# Varying a minibinder against a Methylobacteriaceae secreted protein

The target was a secreted protein from Methylobacteriaceae, or possibly one domain of it.

Target sequence: MLLLLSICLVAQPSTCREDRIEMSSGASSPFVCLRNSQSALAVWQASHPEWHVERWRCAAKGSVPKDL

Starting binder sequence: GEDDNLSPAQREDFAINSIVLDKLEKMMEAMKTGKAREIIAELLKELSPAQVRELKRLLEANRNFKIFGEIGRIVNELQ

Modelled complex:
């Protein structure tokens, strides 16, 4: 499972991009991905103070375009 | 400002997600019964308007998974 992020700059909220977080191998179900997302988002946010997460969702790796 | 603190929307999302996910898990269990609509209606009464809004956002954003799409349709019909 992946956590797909839509992130925007804190200083310029109109500047946005996509990013992703690989979930652990134990997150094979969509619900487990949602349950673990809070911790993954918190770690990611602490490492990226210049960005904020506008939206996020879970996705299966095979259902996500490789470039996006 | 909200920019200098951890985003209030993000903090609210994280706190709400725990309660909302507990209810969503029960809604998923309810889908295994013949009374899913009635059980989901009761579970929705236990959520605040902000929590219902977050539940609907999670279900819509993750509707690519069949179970969440099905629950989302029921929730939208009950609102």
């Amino acid at each position: 499972m992946l956590l797909l992020l839509s992130i925007c700059l804190v200083a310029q909220p109109s500047t946005c991009r996509e990013d992703r977080i690989e979930m652990s191998s134990g997150a094979s179900s969509p619900f487990v991905c949602l349950r673990n997302s809070q911790s993954a988002l918190a770690v990611w946010q602490a490492s990226h103070p210049e960005w904020h997460v506008e939206r996020w969702r879970c996705a299966a790796k095979g259902s996500v375009p490789k470039d996006l | 400002g909200e920019d200098d603190n951890l985003s209030p929307a993000q903090r609210e999302d994280f706190a709400i997600n725990s309660i909302v996910l507990d209810k969503l898990e029960k809604m998923m269990e309810a889908m295994k019964t013949g009374k899913a609509r009635e059980i989901i209606a009761e579970l929705l009464k236990e959520l605040s308007p902000a929590q219902v809004r977050e539940l609907k956002r999670l279900l819509e954003a993750n509707r690519n998974f069949k179970i969440f799409g099905e629950i989302g349709r029921i929730v939208n019909e009950l609102q």

All structures and binding outcomes described here were predicted by a model rather than measured.

## The surface around target F31 and R35

The first step made two substitutions in the starting binder, L21D and F65Y. Binder L21, in helix 1, lay against target F31, L34 and R35, while the loop residue F65 covered target M1, P30, C58 and A59. The pair was computed to be strongly unfavorable, and the model could not place the variant reliably. Burying a charge where leucine had been was a plausible cause, although the tyrosine may have contributed.

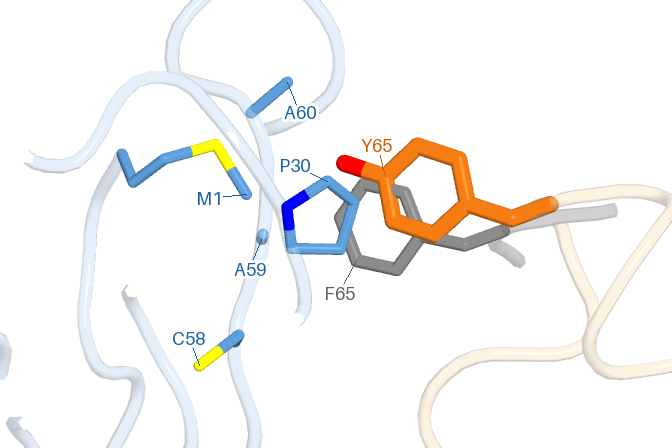
Binder F65Y is shown with the old side chain in gray, the new one in orange, and target M1, P30, C58 and A59 in blue. Here and below, any dashes link polar atoms that lie close in one sampled model; the discussion ignores those that don't recur across predictions.

With the start still the running best, L21F put an aromatic ring in place of the leucine facing target F31, L34 and R35. This variant was expected to be a weaker binder. No dependable pose emerged, but the result suggested that hydrophobicity was not enough here and that a rigid ring fitted poorly.

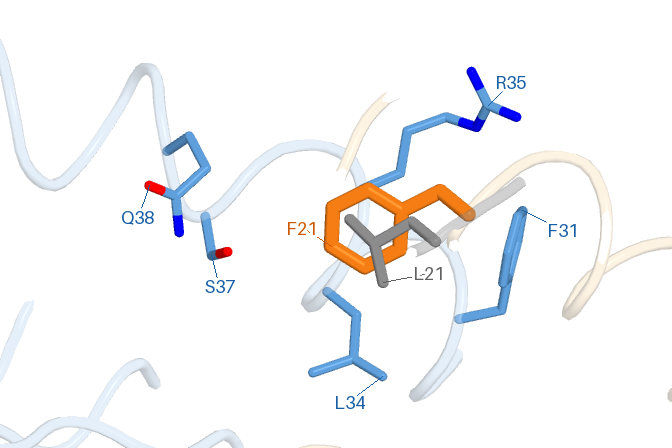
Binder L21F is shown beside target F31, L34 and R35.

Next came E25L, replacing a helix 1 glutamate that rested on target F31 and formed a salt bridge with target R35. The result was a predicted loss. The leucine's contacts were uncertain; a purely nonpolar group may have been a poor neighbor for the arginine's charged tip.

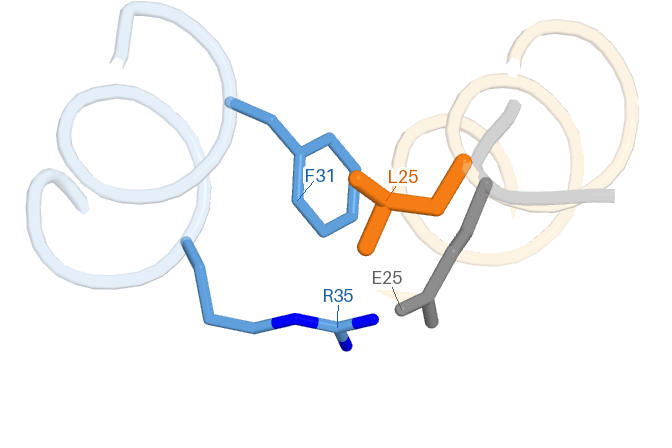
Binder E25L appears with target F31 and R35.

D22N exchanged another helix 1 partner of target R35, a salt-bridging aspartate, for its neutral amide. By the model, the variant was less likely to bind, and its placement was unclear. Because the two side chains are nearly the same size, the missing charge was the likeliest explanation.

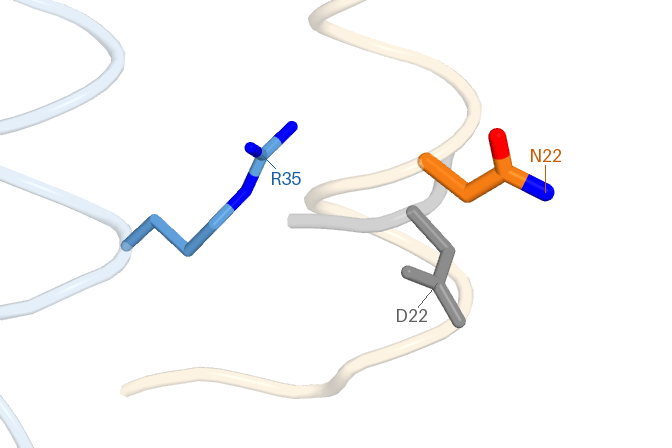
Binder D22N is drawn next to target R35.

The following step combined E25P, at the contact with target F31 and R35, and F65S, at the ring covering target M1, P30, C58 and A59. A large loss was predicted, with no trustworthy pose. Proline can disrupt a helix and serine offers little surface for packing, so either could have been responsible. The start remained the running best.

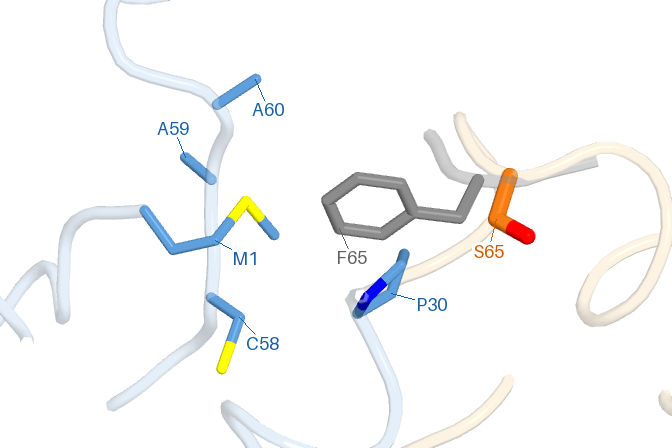
Binder F65S is shown with target M1, P30, C58 and A59.

## The target's strand and helical face

N62Y changed a helix 3 residue that leaned on target R57 and hydrogen-bonded to the backbone of target C58. It was computed to be about neutral and was not kept. The tyrosine preserved the backbone bond and packed against target L34 and C58, but the binder shifted. Binder L6 and I16 now met target W56 while binder L58 left it, and binder F65 withdrew from target C58 and A59. These gains and losses may have canceled out.

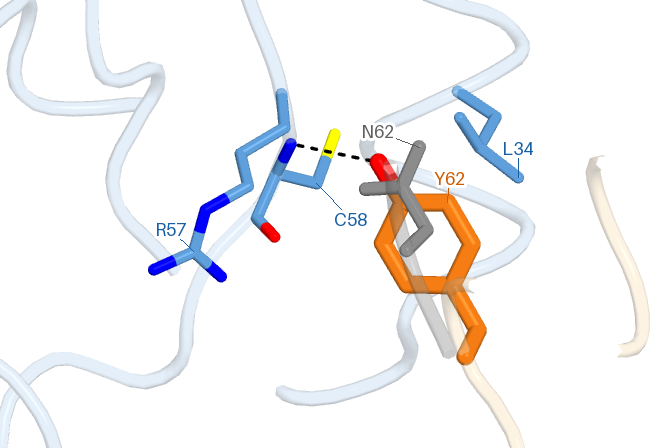
Binder N62Y appears among target L34, R57 and C58.

N17Y and F68W were then made together. Binder N17, in helix 1, had touched target Q38, and F68, in helix 4, had sat against target P30, F31 and L34. The combination was computed to be unfavorable, and the model settled on no clear arrangement. Both substitutions added bulk, so crowding was possible at either site.

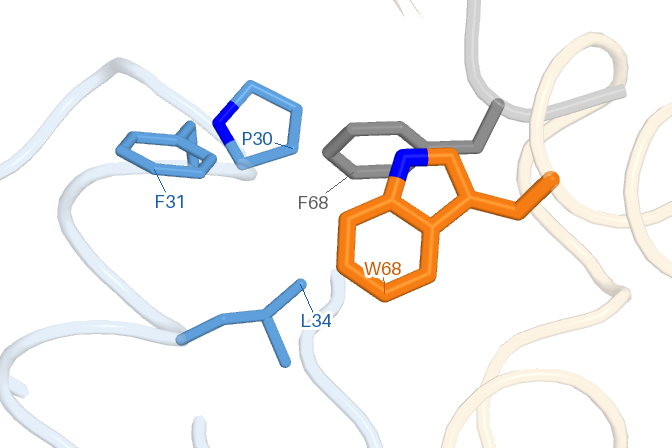
Binder F68W is shown beside target P30, F31 and L34.

L21Y returned to the leucine nestled among target F31, L34 and R35. This variant was expected to be a much weaker binder, and it lacked a credible pose. Tyrosine fared worse than phenylalanine, perhaps because it added the cost of burying a hydroxyl group to that of accommodating a ring.

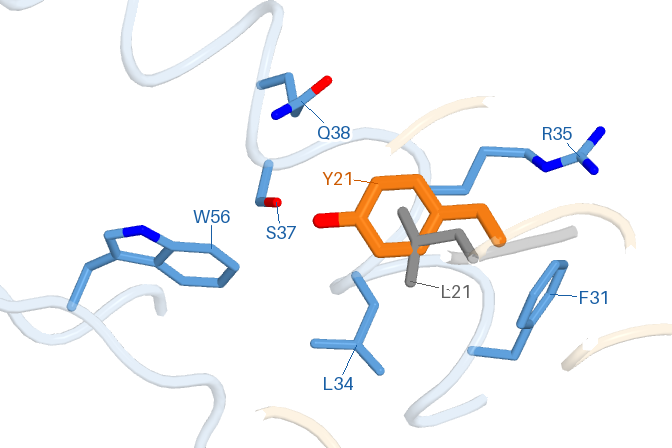
Binder L21Y is drawn with target F31, L34, R35 and nearby residues.

Farther along helix 1, M28F replaced a methionine that touched target F31. The model rated it less likely to bind and left its contacts unresolved. Aromatic rings can pack well together, but only at suitable angles and distances, and the flexible methionine probably adapted to this spot more easily.

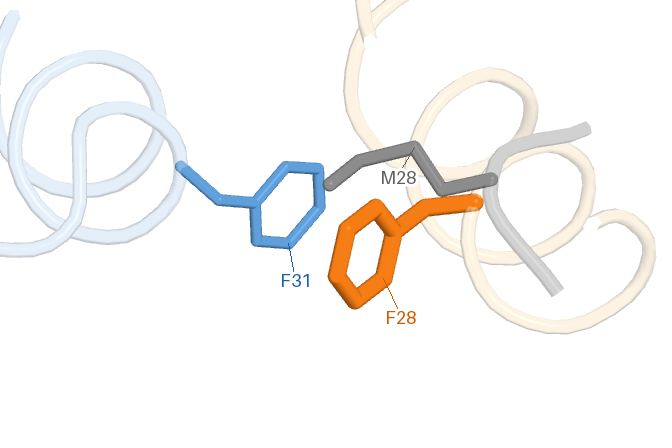
Binder M28F appears next to target F31.

Another step paired F14L with L24Y, both in helix 1, where F14 had lain over target A42 and L24 against target F31. The predicted loss was large, and no reliable complex was obtained. The smaller residue at 14 might have uncovered the alanine, or the larger one at 24 might have crowded the target's ring; the step could not separate these effects.

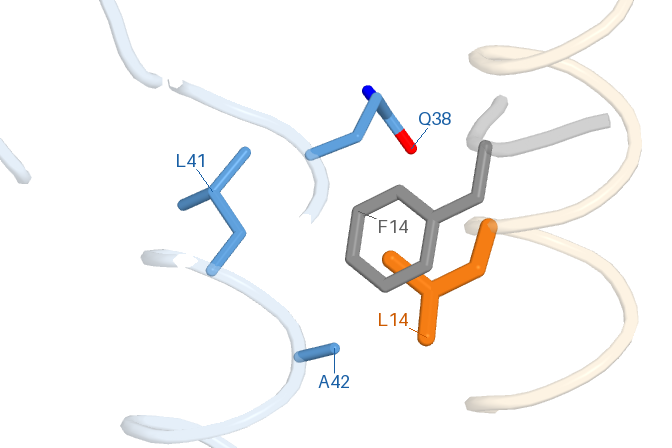
Binder F14L is shown with target Q38, L41 and A42.

L21K was tried alongside A61Q. The leucine had packed against target F31, L34 and R35, whereas A61, in helix 3, only grazed target W56 and R57. Together they were computed to be highly unfavorable, leaving the binding geometry in doubt. A positive charge in a nonpolar site beside an arginine was the natural suspect, though neither substitution was tested alone.

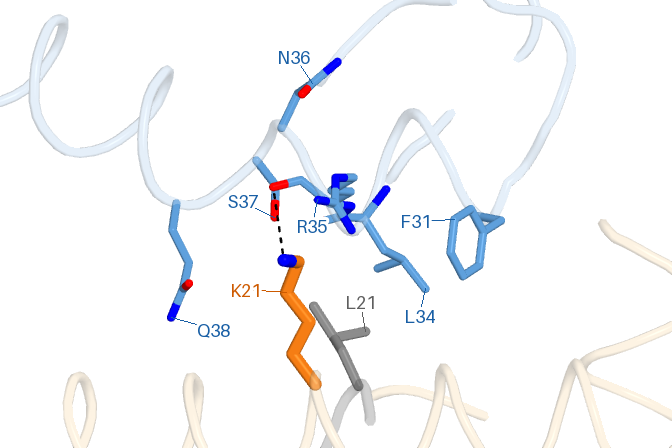
Binder L21K is drawn near target F31, L34, R35 and Q38.

L58W enlarged the helix 3 leucine that rested on target W56. The outcome was a predicted loss, so the starting design was still the running best. Without a firm pose, it could only be inferred that tryptophan needed more room than the site offered.

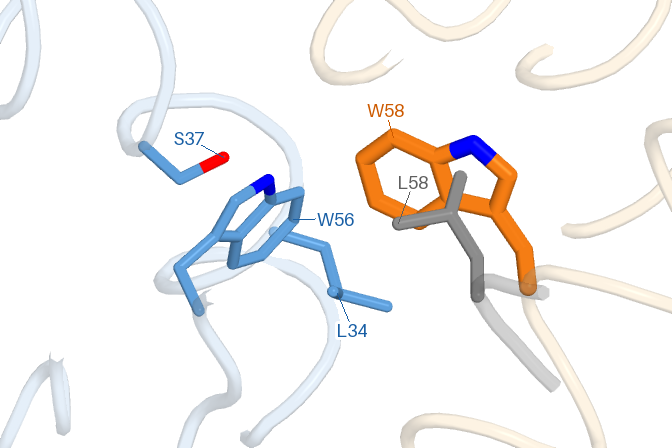
Binder L58W appears with target L34, S37 and W56.

## The rim and the patch around target L34

E2P, in the binder's N-terminal loop, and E54Y, in helix 3, replaced glutamates that had no consistent contact with the target. The variant was expected to be a stronger binder and became the running best. P2 only brushed target A42, as Y54 did target W56. Elsewhere, binder L6 gained packing with target Q45, binder Q10 with target H52, and binder L58 with target L34. The new side chains' own contacts hardly explained the gain, which may have been indirect and could not be assigned to either substitution.

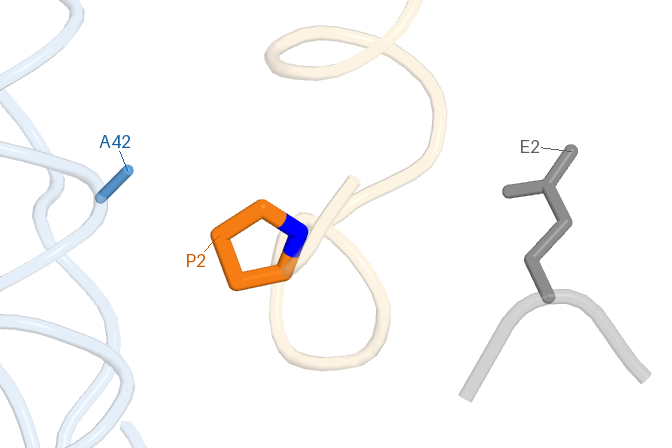
Binder E2P is shown near target A42.

On that background, L21M exchanged the branched leucine against target F31, L34 and R35 for an unbranched side chain. A large gain was predicted, and the substitution was carried forward. Methionine touched the same target residues, but binder N17 gained a hydrogen bond to the backbone of target R35, binder L6 reached target A42, and binder N62 reached target L34. Binder Q10 lost its contact with target H52. A slim, flexible, nonpolar chain probably fitted this site as the rings had not, letting the surrounding surfaces settle together.

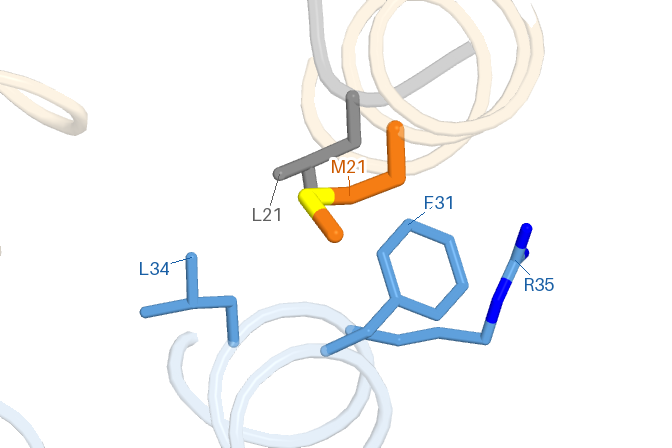
Binder L21M is drawn with target F31, L34 and R35.

## Contacts near target R57 and R35

The next step joined L58V to N64E. Binder L58 now lay against target L34 and W56, and the loop residue N64 hydrogen-bonded to the backbone of target C58. The pair was computed to be favorable, and both entered the running best. Valine kept the leucine's partners, while E64 traded the backbone bond for a salt bridge with target R57. The charge pairing, a more comfortable fit at 58, or both could have accounted for the gain.

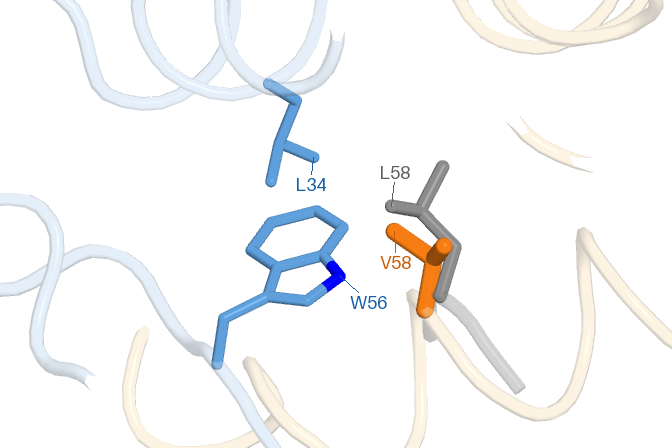
Binder L58V appears beside target L34 and W56.

E25Q and A61M followed, changing the glutamate that met target F31 and R35 and the alanine at the fringe of target W56 and R57. By the model, binding was about as likely as before, and the running best stood. Q25 stayed on target F31 without the salt bridge, M61 packed against target R55 and W56, and binder Y54 picked up target Q38. The added contacts apparently brought little net benefit.

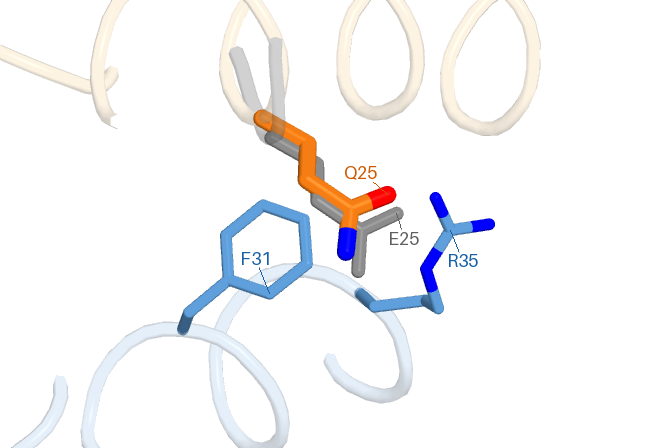
Binder E25Q, made alongside A61M, is shown with target F31 and R35.

E25Q was also made alone, neutralizing the residue that lay on target F31 and paired with target R35. Predicted binding was essentially unchanged, and the substitution was not retained. Glutamine again kept the packing and lost the salt bridge, which implied that A61M had not been masking a penalty. Given the loss with leucine, albeit in an earlier background, position 25 seemed to need polarity more than charge.

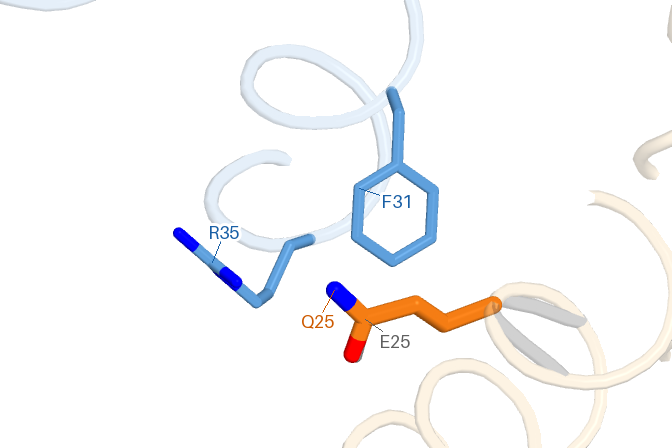
Binder E25Q alone is shown with target F31 and R35.

## What the target wants from a binder

The best design overall carried E2P, L21M, E54Y, L58V and N64E. It was expected to be a much stronger binder than the start, and its interface was modelled with confidence.

Final binder sequence: GPDDNLSPAQREDFAINSIVMDKLEKMMEAMKTGKAREIIAELLKELSPAQVRYLKRVLEANREFKIFGEIGRIVNELQ

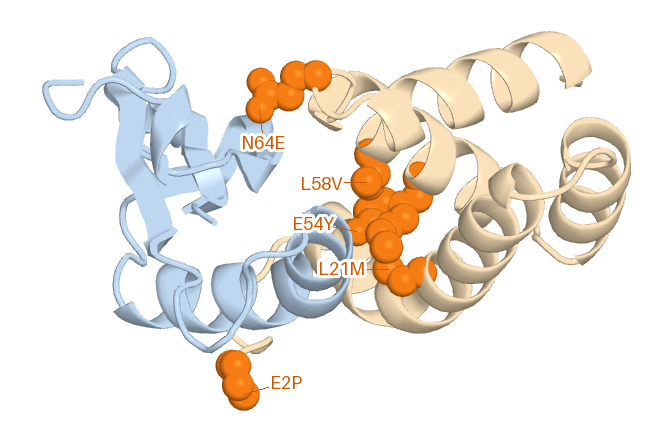
The whole final complex is shown with the target in pale blue, the binder in pale orange, and side chains that differ from the start as orange spheres.

The predictions favored nonpolar cover for target F31 and L34, centered on binder position 21. Methionine did best there, ahead of leucine, while aromatic residues and the paired substitutions that introduced a charge did poorly. Binder L24, M28 and F68 completed this patch, flanked by F14 on target Q38 and A42 and by F65 on target M1, P30, C58 and A59. Among these supporting positions, only 28 was varied alone.

Around the target's arginines, the model preferred polar partners. Target R35 was best served by an acid at binder 22 and either glutamate or glutamine at 25. Along the target's strand, the favored design combined a compact V58 against W56, a hydrogen bond from N62 to the backbone of C58, and E64 opposite R57. V58 and E64 were supported only as a pair, as were binder P2 and Y54, the latter ending up hydrogen-bonded to target Q38.

The predictions argued against adding rings at binder 21, 28 or 58, neutralizing 22, or placing leucine at 25. Less directly, they also warned against a buried charge at 21 and a proline within helix 1.